# A nanobody against a PqqD family protein

The starting design was a 126-residue nanobody modelled against a PqqD family protein from a Deltaproteobacteria bacterium. All structures and binding effects described here were computed, not measured.

Target: MRKHKMAELGKIYRRNDNFVFRQIEGETILVPIRGNVGDLDCIYSLNPVGALVWEHLDGSQDLGAIKNRIAAEYDIADDKAETDLLLFIDEMKTIAAVMIPSL

Starting nanobody: QVQLVESGGGLVQAGDSLRLSCAASGRTENTLADGWFRQALGKEREFVAVILGTSGATYYTDSVKGRFTISRDNAKNTVYLQMNSLKPEDTAVYYCARLLGGGSLTRISSDNYDYWGQGTQVTVSS

Predicted complex (target, then binder):
């Protein structure tokens, strides 16, 4: 039984409100809004898959549902969609761009 | 391979303008961003400006906003940095760099770019 992967796909995250999402002519940028202290030069680019995931991190969908959206939208194998999603989520957790929803 | 060559540096007075050029050669497919970085004597290399490969959107470090402009001429495969109202604090070696596209999340303001030029010195006297 693949307990670790199944447990991760059941998790739900939401966007951290301290990040601004901007789309400009097919390019997507994520910028923290933590005022003028600290990471003033923390500007991130999201590819189309990353932008899709970001828009669905709404605190109500689990990662399994988001994985299915990626696989359907981009016509890629389920295991690749899963691998790419879990890597992206780990990166987002590292920069504190996602959080566990509160009750 | 990509080769980047900066030019246009020099010695100027405070308040002057300079335009740096970054001529690129070689294959340039999948360019996510082109950027300018600078390194003052005894300091870490720091982000100055970036221009995105597809949209041409631009972003700047706070200390140069309103004074510096990054631009690109695709026909010449050249990126420019127009530097106006120069200050002694702008004295540094200026590097252009190119970042190739890749993952779902990429920090475009860090000095983790794939290709770098050799640098051009800008010196601003008071």
């Amino acid at each position: 039984m693949r307990k670790h992967k199944m447990a991760e796909l059941g998790k739900i995250y939401r966007r951290n409100d301290n990040f601004v999402f901007r789309q400009i002519e097919g390019e997507t940028i994520l910028v923290p809004i933590r005022g003028n202290v600290g990471d003033l030069d923390c500007i991130y680019s999201l590819n189309p898959v990353g932008a899709l995931v970001w828009e669905h991190l709404d605190g109500s969908q689990d990662l399994g549902a988001i994985k299915n959206r990626i696989a359907a939208e981009y016509d890629i194998a389920d295991d690749k969609a899963e691998t790419d999603l879990l890597l992206f989520i780990d990166e987002m957790k590292t920069i504190a761009a996602v959080m566990i929803p509160s009750l | 391979q990509v080769q980047l060559v900066e030019s246009g540096g020099g010695l100027v007075q405070a308040g002057d303008s300079l335009r740096l050029s970054c001529a690129a050669s070689g294959r340039t497919e999948n360019t996510l961003a082109d950027g300018w970085f600078r390194q003052a004597l005894g300091k870490e290399r720091e982000f100055v400006a970036v221009i995105l490969g597809t949209s041409g959107a631009t972003y700047y470090t706070d200390s140069v906003k309103g004074r510096f402009t990054i631009s690109r001429d695709n026909a010449k495969n050249t990126v420019y940095l127009q530097m106006n109202s120069l200050k002694p604090e702008d004295t540094a070696v200026y590097y252009c760099a190119r970042l190739l596209g890749g993952g779902s999340l990429t920090r475009i303001s860090s000095d983790n770019y794939d290709y770098w030029g050799q640098g051009t010195q800008v010196t601003v006297s008071s």

Residues are numbered sequentially along each chain, without antibody conventions. The nanobody's CDR3 ran along the target's I43 to N47, pairing backbone to backbone, and placed S104 and L105 against the helix bearing target F88. CDR2 covered target strand residues I24, E27 and I29, while framework residues reached the loop at target D41. Each mutant was compared with the parent sequence, the best design up to that point.

## The CDR2 edge and the CDR3 tip

The first change was S55R in CDR2, where the serine lay against target I24 and hydrogen-bonded to E27. With S55R, the modelled association seemed to deteriorate. The arginine touched only target E25, without a salt bridge, and the binder's hydrogen bonds to D41 disappeared. A short polar side chain probably suited this acidic edge better than a long, charged one.

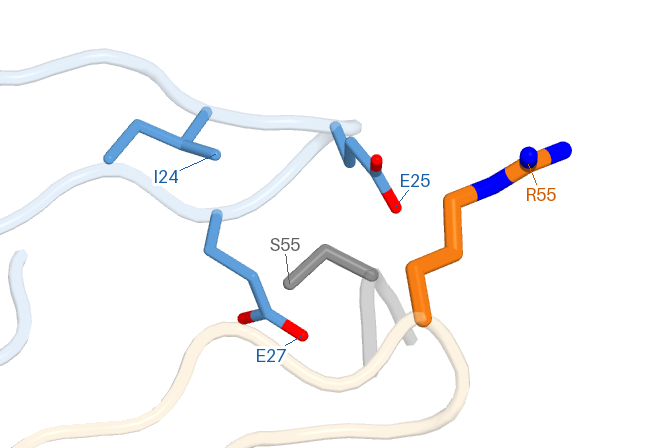
S55R beside target I24, E25 and E27, with the old side chain gray, the new one orange and target residues blue. Throughout, dashed lines are the polar contacts of just the one model drawn; only those that persist from model to model count as bonds in the text.

S104G and L105Q came together in CDR3. S104 had touched target F88, and L105 had nestled among Y44, L46, F88, E91 and M92. In silico, this mutant's affinity declined sharply, and it could not be placed reliably on the target. A looser backbone and a polar amide facing a greasy patch were both plausible causes.

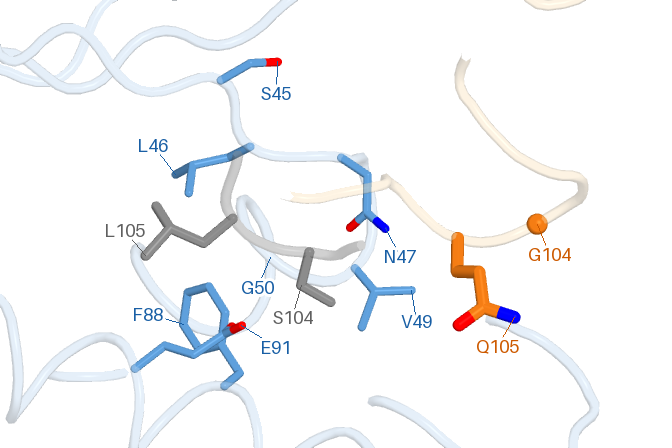
S104G and L105Q, laid onto the parent's pose, near target L46, N47, F88 and E91.

S104W replaced the same serine, which also paired with the backbone of target N47. When it was introduced, predicted binding improved. The tryptophan kept that pairing and spread across N47, V49, I70, D84, L85 and F88, apparently filling a largely hydrophobic pocket between helices that serine left empty. This mutant became the parent sequence.

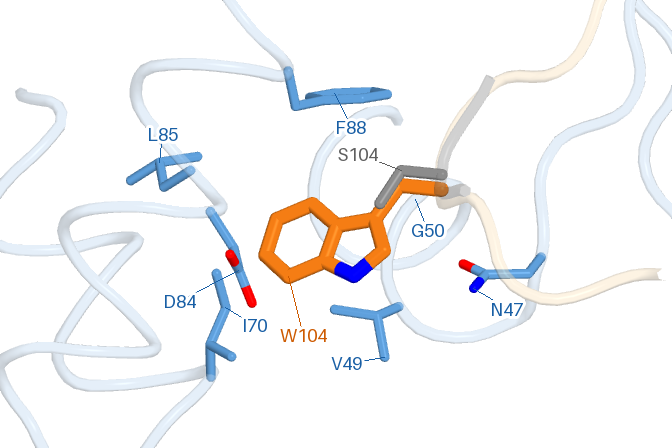
S104W among target N47, V49, I70, D84, L85 and F88.

The next mutant combined W104Y, in that pocket, with I108L, where the isoleucine lay on target I43. With both changes, the computed association deteriorated greatly. The tyrosine met target G50 and V53 but no longer reached I70 or L85, while the leucine kept I43 and added L40. Poorer filling of the pocket may have mattered, though the two effects could not be separated.

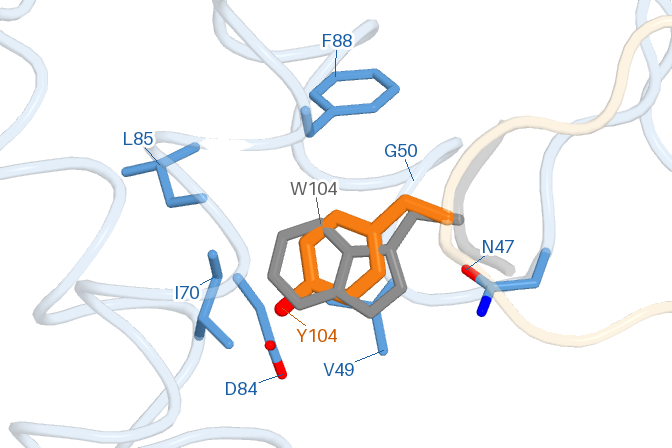
W104Y among target V49, G50, I70, L85 and F88.

## The target's strands and their flanks

L52N and Y59V altered CDR2, where L52 rested on target E27 and I29, and Y59 on I29 and I43. This mutant's predicted affinity fell far below the parent's. The asparagine hydrogen-bonded to E27, but the valine made no lasting contact and binder S55 lost part of its hold. Uncovering the target's isoleucines probably cost more than the new bond returned.

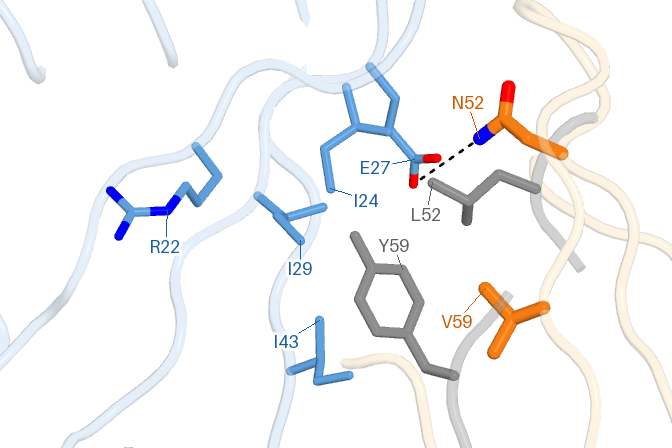
L52N and Y59V facing target I24, E27, I29 and I43.

G102K and I108V changed a CDR3 glycine that only grazed target N47 and the isoleucine lying on I43. When they were introduced, modelled binding held steady. The lysine found no stable partner, and the valine preserved both the side-chain contact and the backbone pairing with I43, which likely explained the tolerance. Neither change was kept.

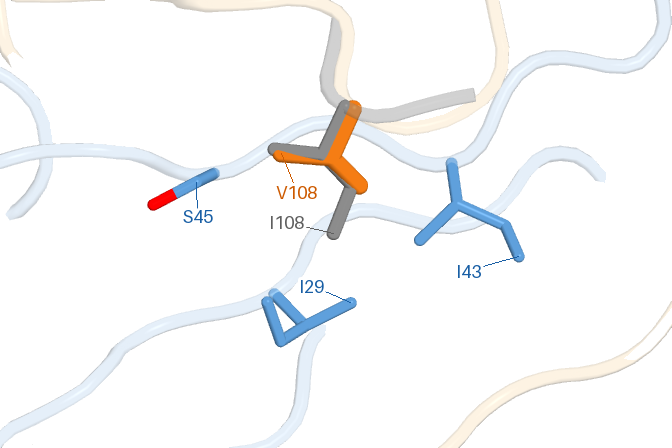
I108V beside target I29, I43 and S45.

T54N replaced a CDR2 threonine that leaned on target E27 and made a hydrogen bond to it involving backbone. With T54N, the predicted association seemed to hold. Asparagine reproduced both interactions, suggesting that either small polar residue would serve. The parent was retained.

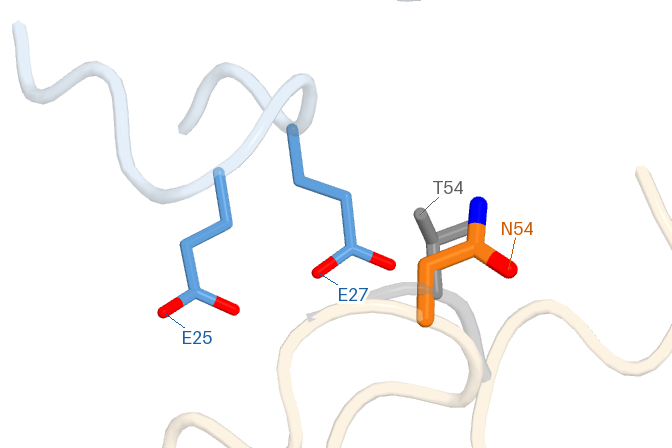
T54N beside target E25 and E27.

L52A trimmed the binder leucine covering target E27 and I29. In silico, affinity declined steeply. The alanine merely brushed E27 and fell short of I29, and binder T54 also lost its close fit against E27. This single change suggested that nonpolar bulk at position 52 helped seat the whole loop.

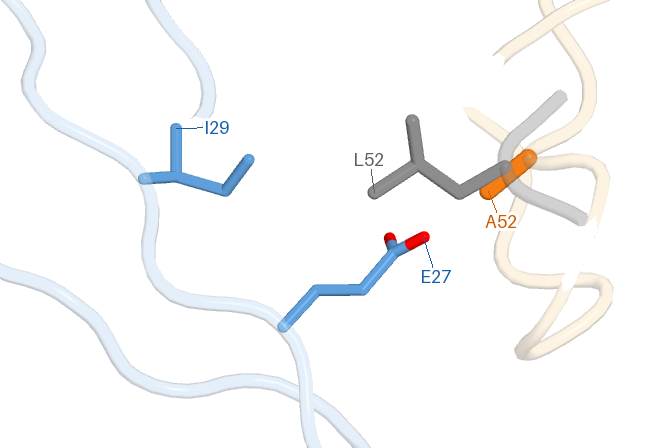
L52A opposite target E27 and I29.

L52R and Y59L revisited the two CDR2 residues that shared target I29. When they were introduced, computed binding dropped heavily. The arginine formed a salt bridge with E27 and the leucine touched L40, but neither covered I29, and binder T54 and S55 lost their backbone hydrogen bonds with E27. The charge pair apparently could not compensate, though either change might have done the damage.

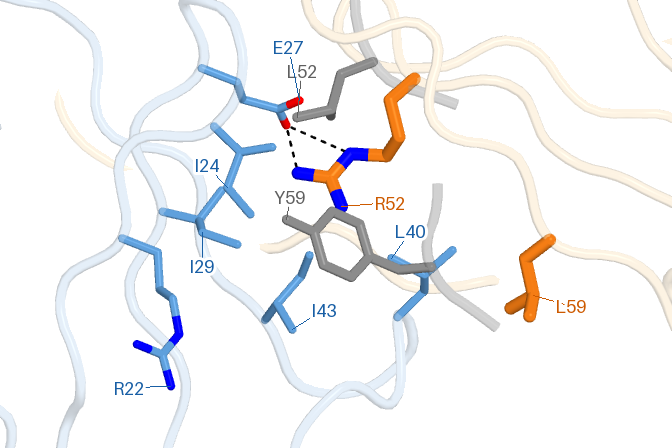
L52R and Y59L near target E27, I29, L40 and I43.

## Around the CDR3 strand pairing

L105V shortened the binder leucine set among target Y44, L46, F88, E91 and M92. With L105V, the modelled association seemed unchanged. Valine gave up M92 but kept the rest, so a smaller aliphatic residue appeared sufficient. The change was not carried forward.

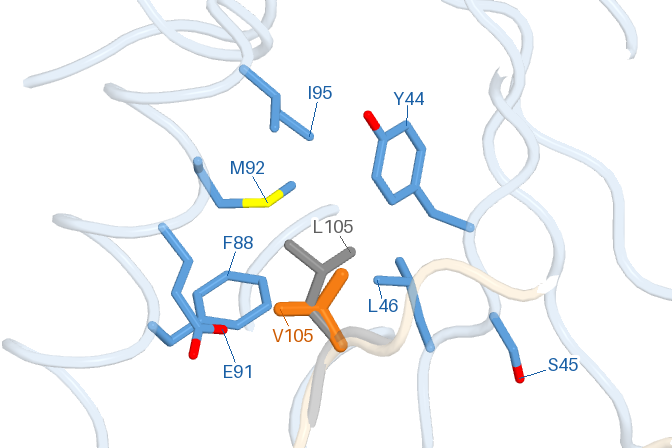
L105V among target Y44, L46, F88, E91 and M92.

L32D changed the CDR1 leucine that touched target S45, on the strand paired with CDR3. The mutant's predicted affinity declined relative to the parent. Aspartate made no persistent contact, and CDR2 loosened around target E27. The leucine may have shielded the strand pairing, a job ill suited to a carboxylate that prefers water.

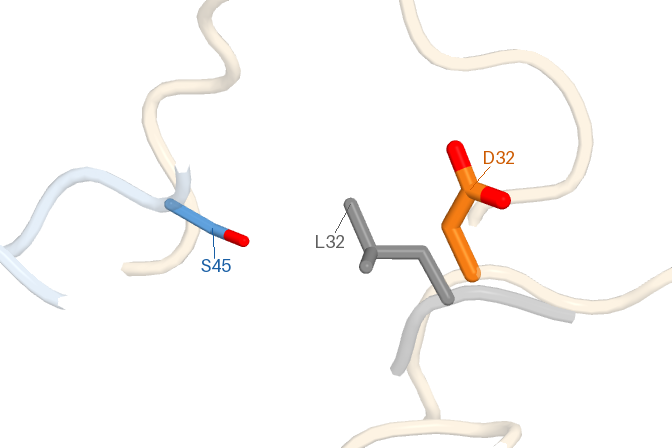
L32D beside target S45.

W104N exchanged the tryptophan spanning target V49, I70, D84, L85 and F88 for a small amide. When it was introduced, computed binding declined. The asparagine added a hydrogen bond to N47 and still touched V49 and F88, but lost I70, D84 and L85. The extra polar bond seemingly could not replace the buried ring.

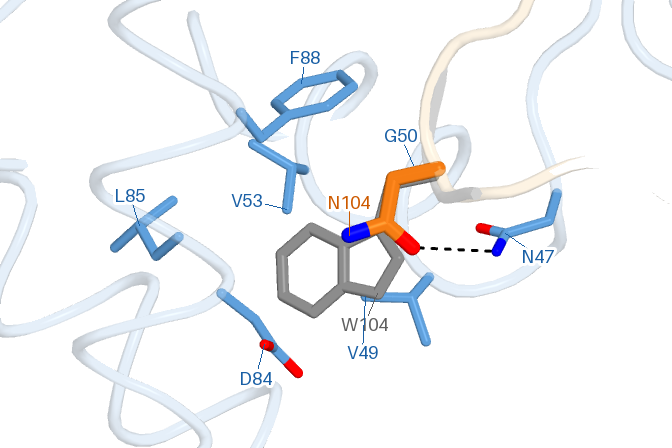
W104N near target N47, V49, D84, L85 and F88.

W104G removed that pocket-filling side chain altogether. With W104G, the predicted association deteriorated severely. Only the backbone pairing with target N47 survived, and an empty pocket and a more flexible loop probably both contributed. This mutant still had a defined pose, hinting that L105Q had helped unseat the earlier glycine mutant.

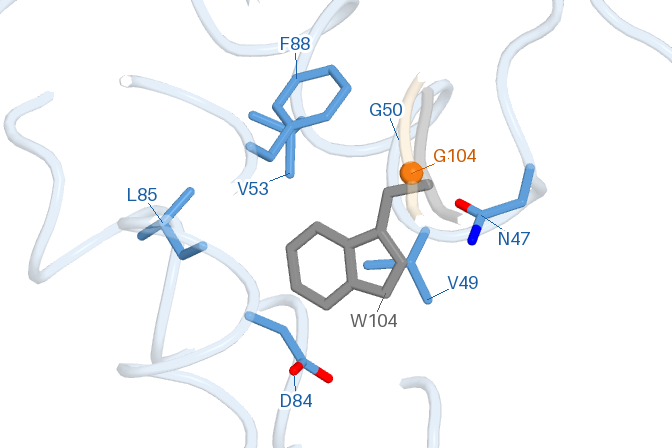
W104G near target N47, V49, L85 and F88.

S109V replaced a CDR3 serine that touched target D41 and I43 and hydrogen-bonded to their backbone. In silico, affinity was on par with the parent, which was retained. Valine lost the hydrogen bonds but still lay against both residues, so the bonds were either worth little or offset by nonpolar contact.

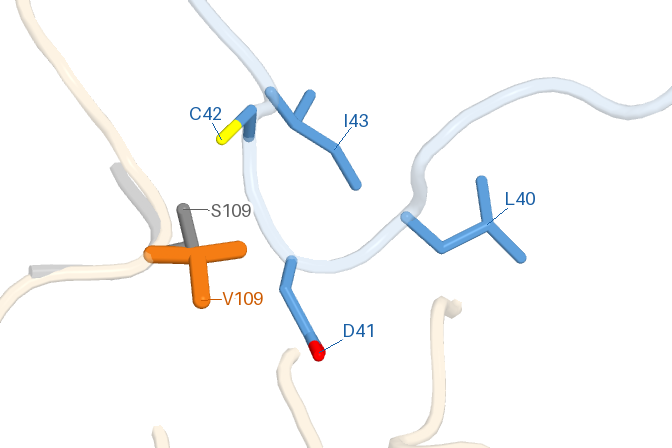
S109V beside target L40, D41, C42 and I43.

## The hydrophobic patches at I29 and F88

Y59W enlarged the CDR2 ring resting on target I29 and I43. When it was introduced, modelled binding held steady. The tryptophan kept both partners and extended to I24 and L40; the contacts did not explain why this brought no gain. The parent stayed in place.

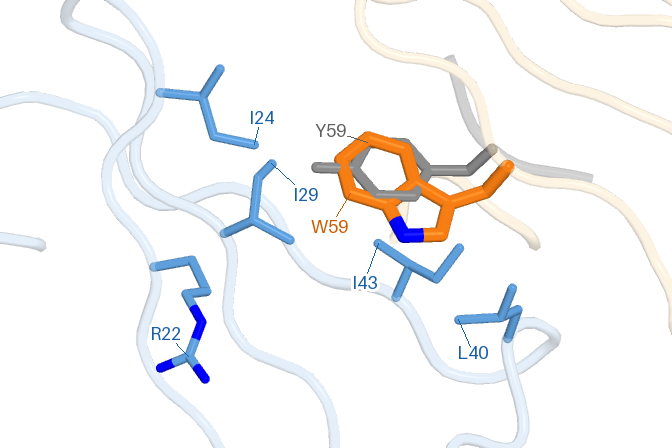
Y59W over target I24, I29, L40 and I43.

L105Y put an aromatic ring where the binder's leucine met target Y44, L46, F88, E91 and M92. With L105Y, the computed association seemed to weaken. Tyrosine lost L46 and M92, and binder L52 and T54 slipped from target E27. Since valine had been tolerated and still reached L46, the ring was probably too bulky to settle into this recess.

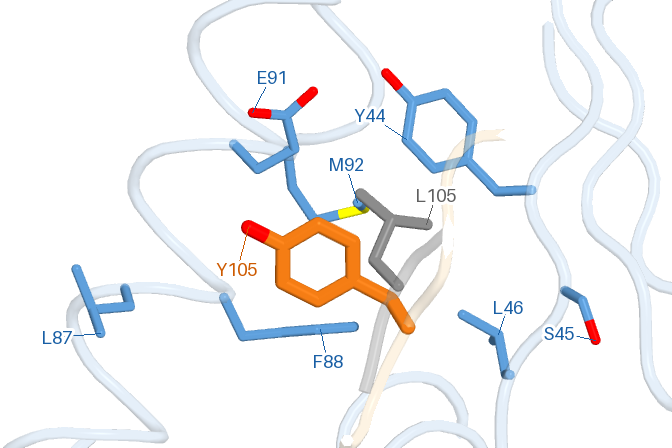
L105Y near target Y44, L46, F88, E91 and M92.

L52F and I108V changed the CDR2 leucine on target E27 and I29 and the CDR3 isoleucine on I43. This mutant's predicted affinity improved over the parent, and both changes were kept. Phenylalanine retained the leucine's partners and reached I43, valine preserved its own contacts, and binder Y59 now touched target V31. Fuller coverage by the phenyl ring was the likelier cause, since I108V had made little difference alongside G102K, but L52F was never tried alone.

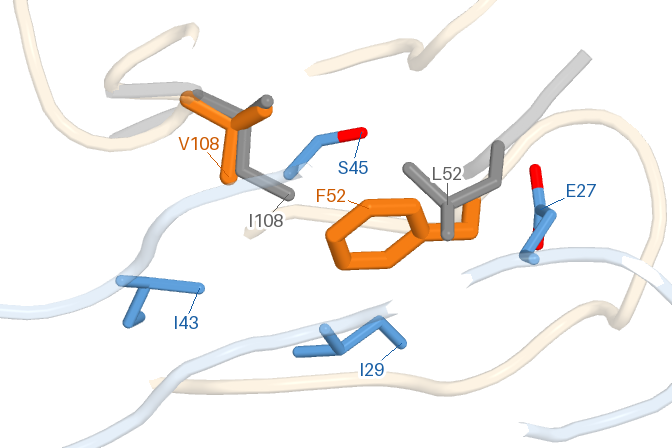
L52F and I108V near target E27, I29, I43 and S45.

## What the target wants

The best design overall carried L52F, S104W and I108V. It was predicted to bind far better than the start, with a confidently modelled interface.

Final nanobody: QVQLVESGGGLVQAGDSLRLSCAASGRTENTLADGWFRQALGKEREFVAVIFGTSGATYYTDSVKGRFTISRDNAKNTVYLQMNSLKPEDTAVYYCARLLGGGWLTRVSSDNYDYWGQGTQVTVSS

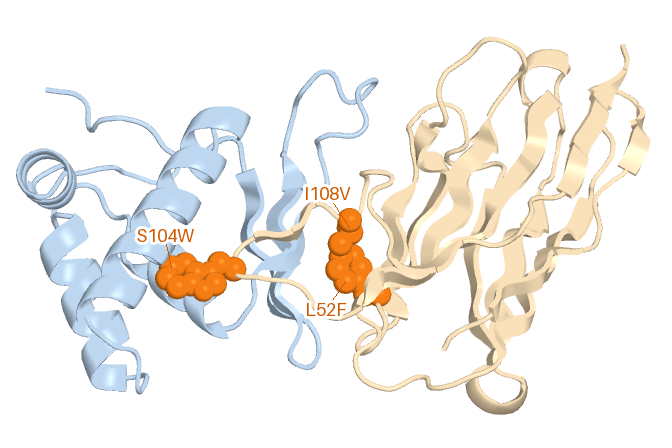
The final complex, with the target pale blue, the binder pale orange and side chains differing from the start as orange spheres.

The predictions favored a CDR3 paired with the target backbone at I43, S45 and N47, anchored by hydrophobic side chains. Binder position 104 did best with tryptophan, reaching target I70 and L85, while position 105 preferred a compact aliphatic residue, leucine or valine, against L46 and F88. Over target I29 and I43, the favored arrangement was a large nonpolar residue at binder 52, an aromatic at 59, and valine or isoleucine at 108. Small polar residues at 54 and 55 suited target E27, and leucine at 32 suited S45.

The models argued against small side chains at binder 52 or 104, tyrosine at 105, aspartate at 32 and arginine at 55. Above all, they disfavored trading hydrophobic coverage for a hydrogen bond or salt bridge.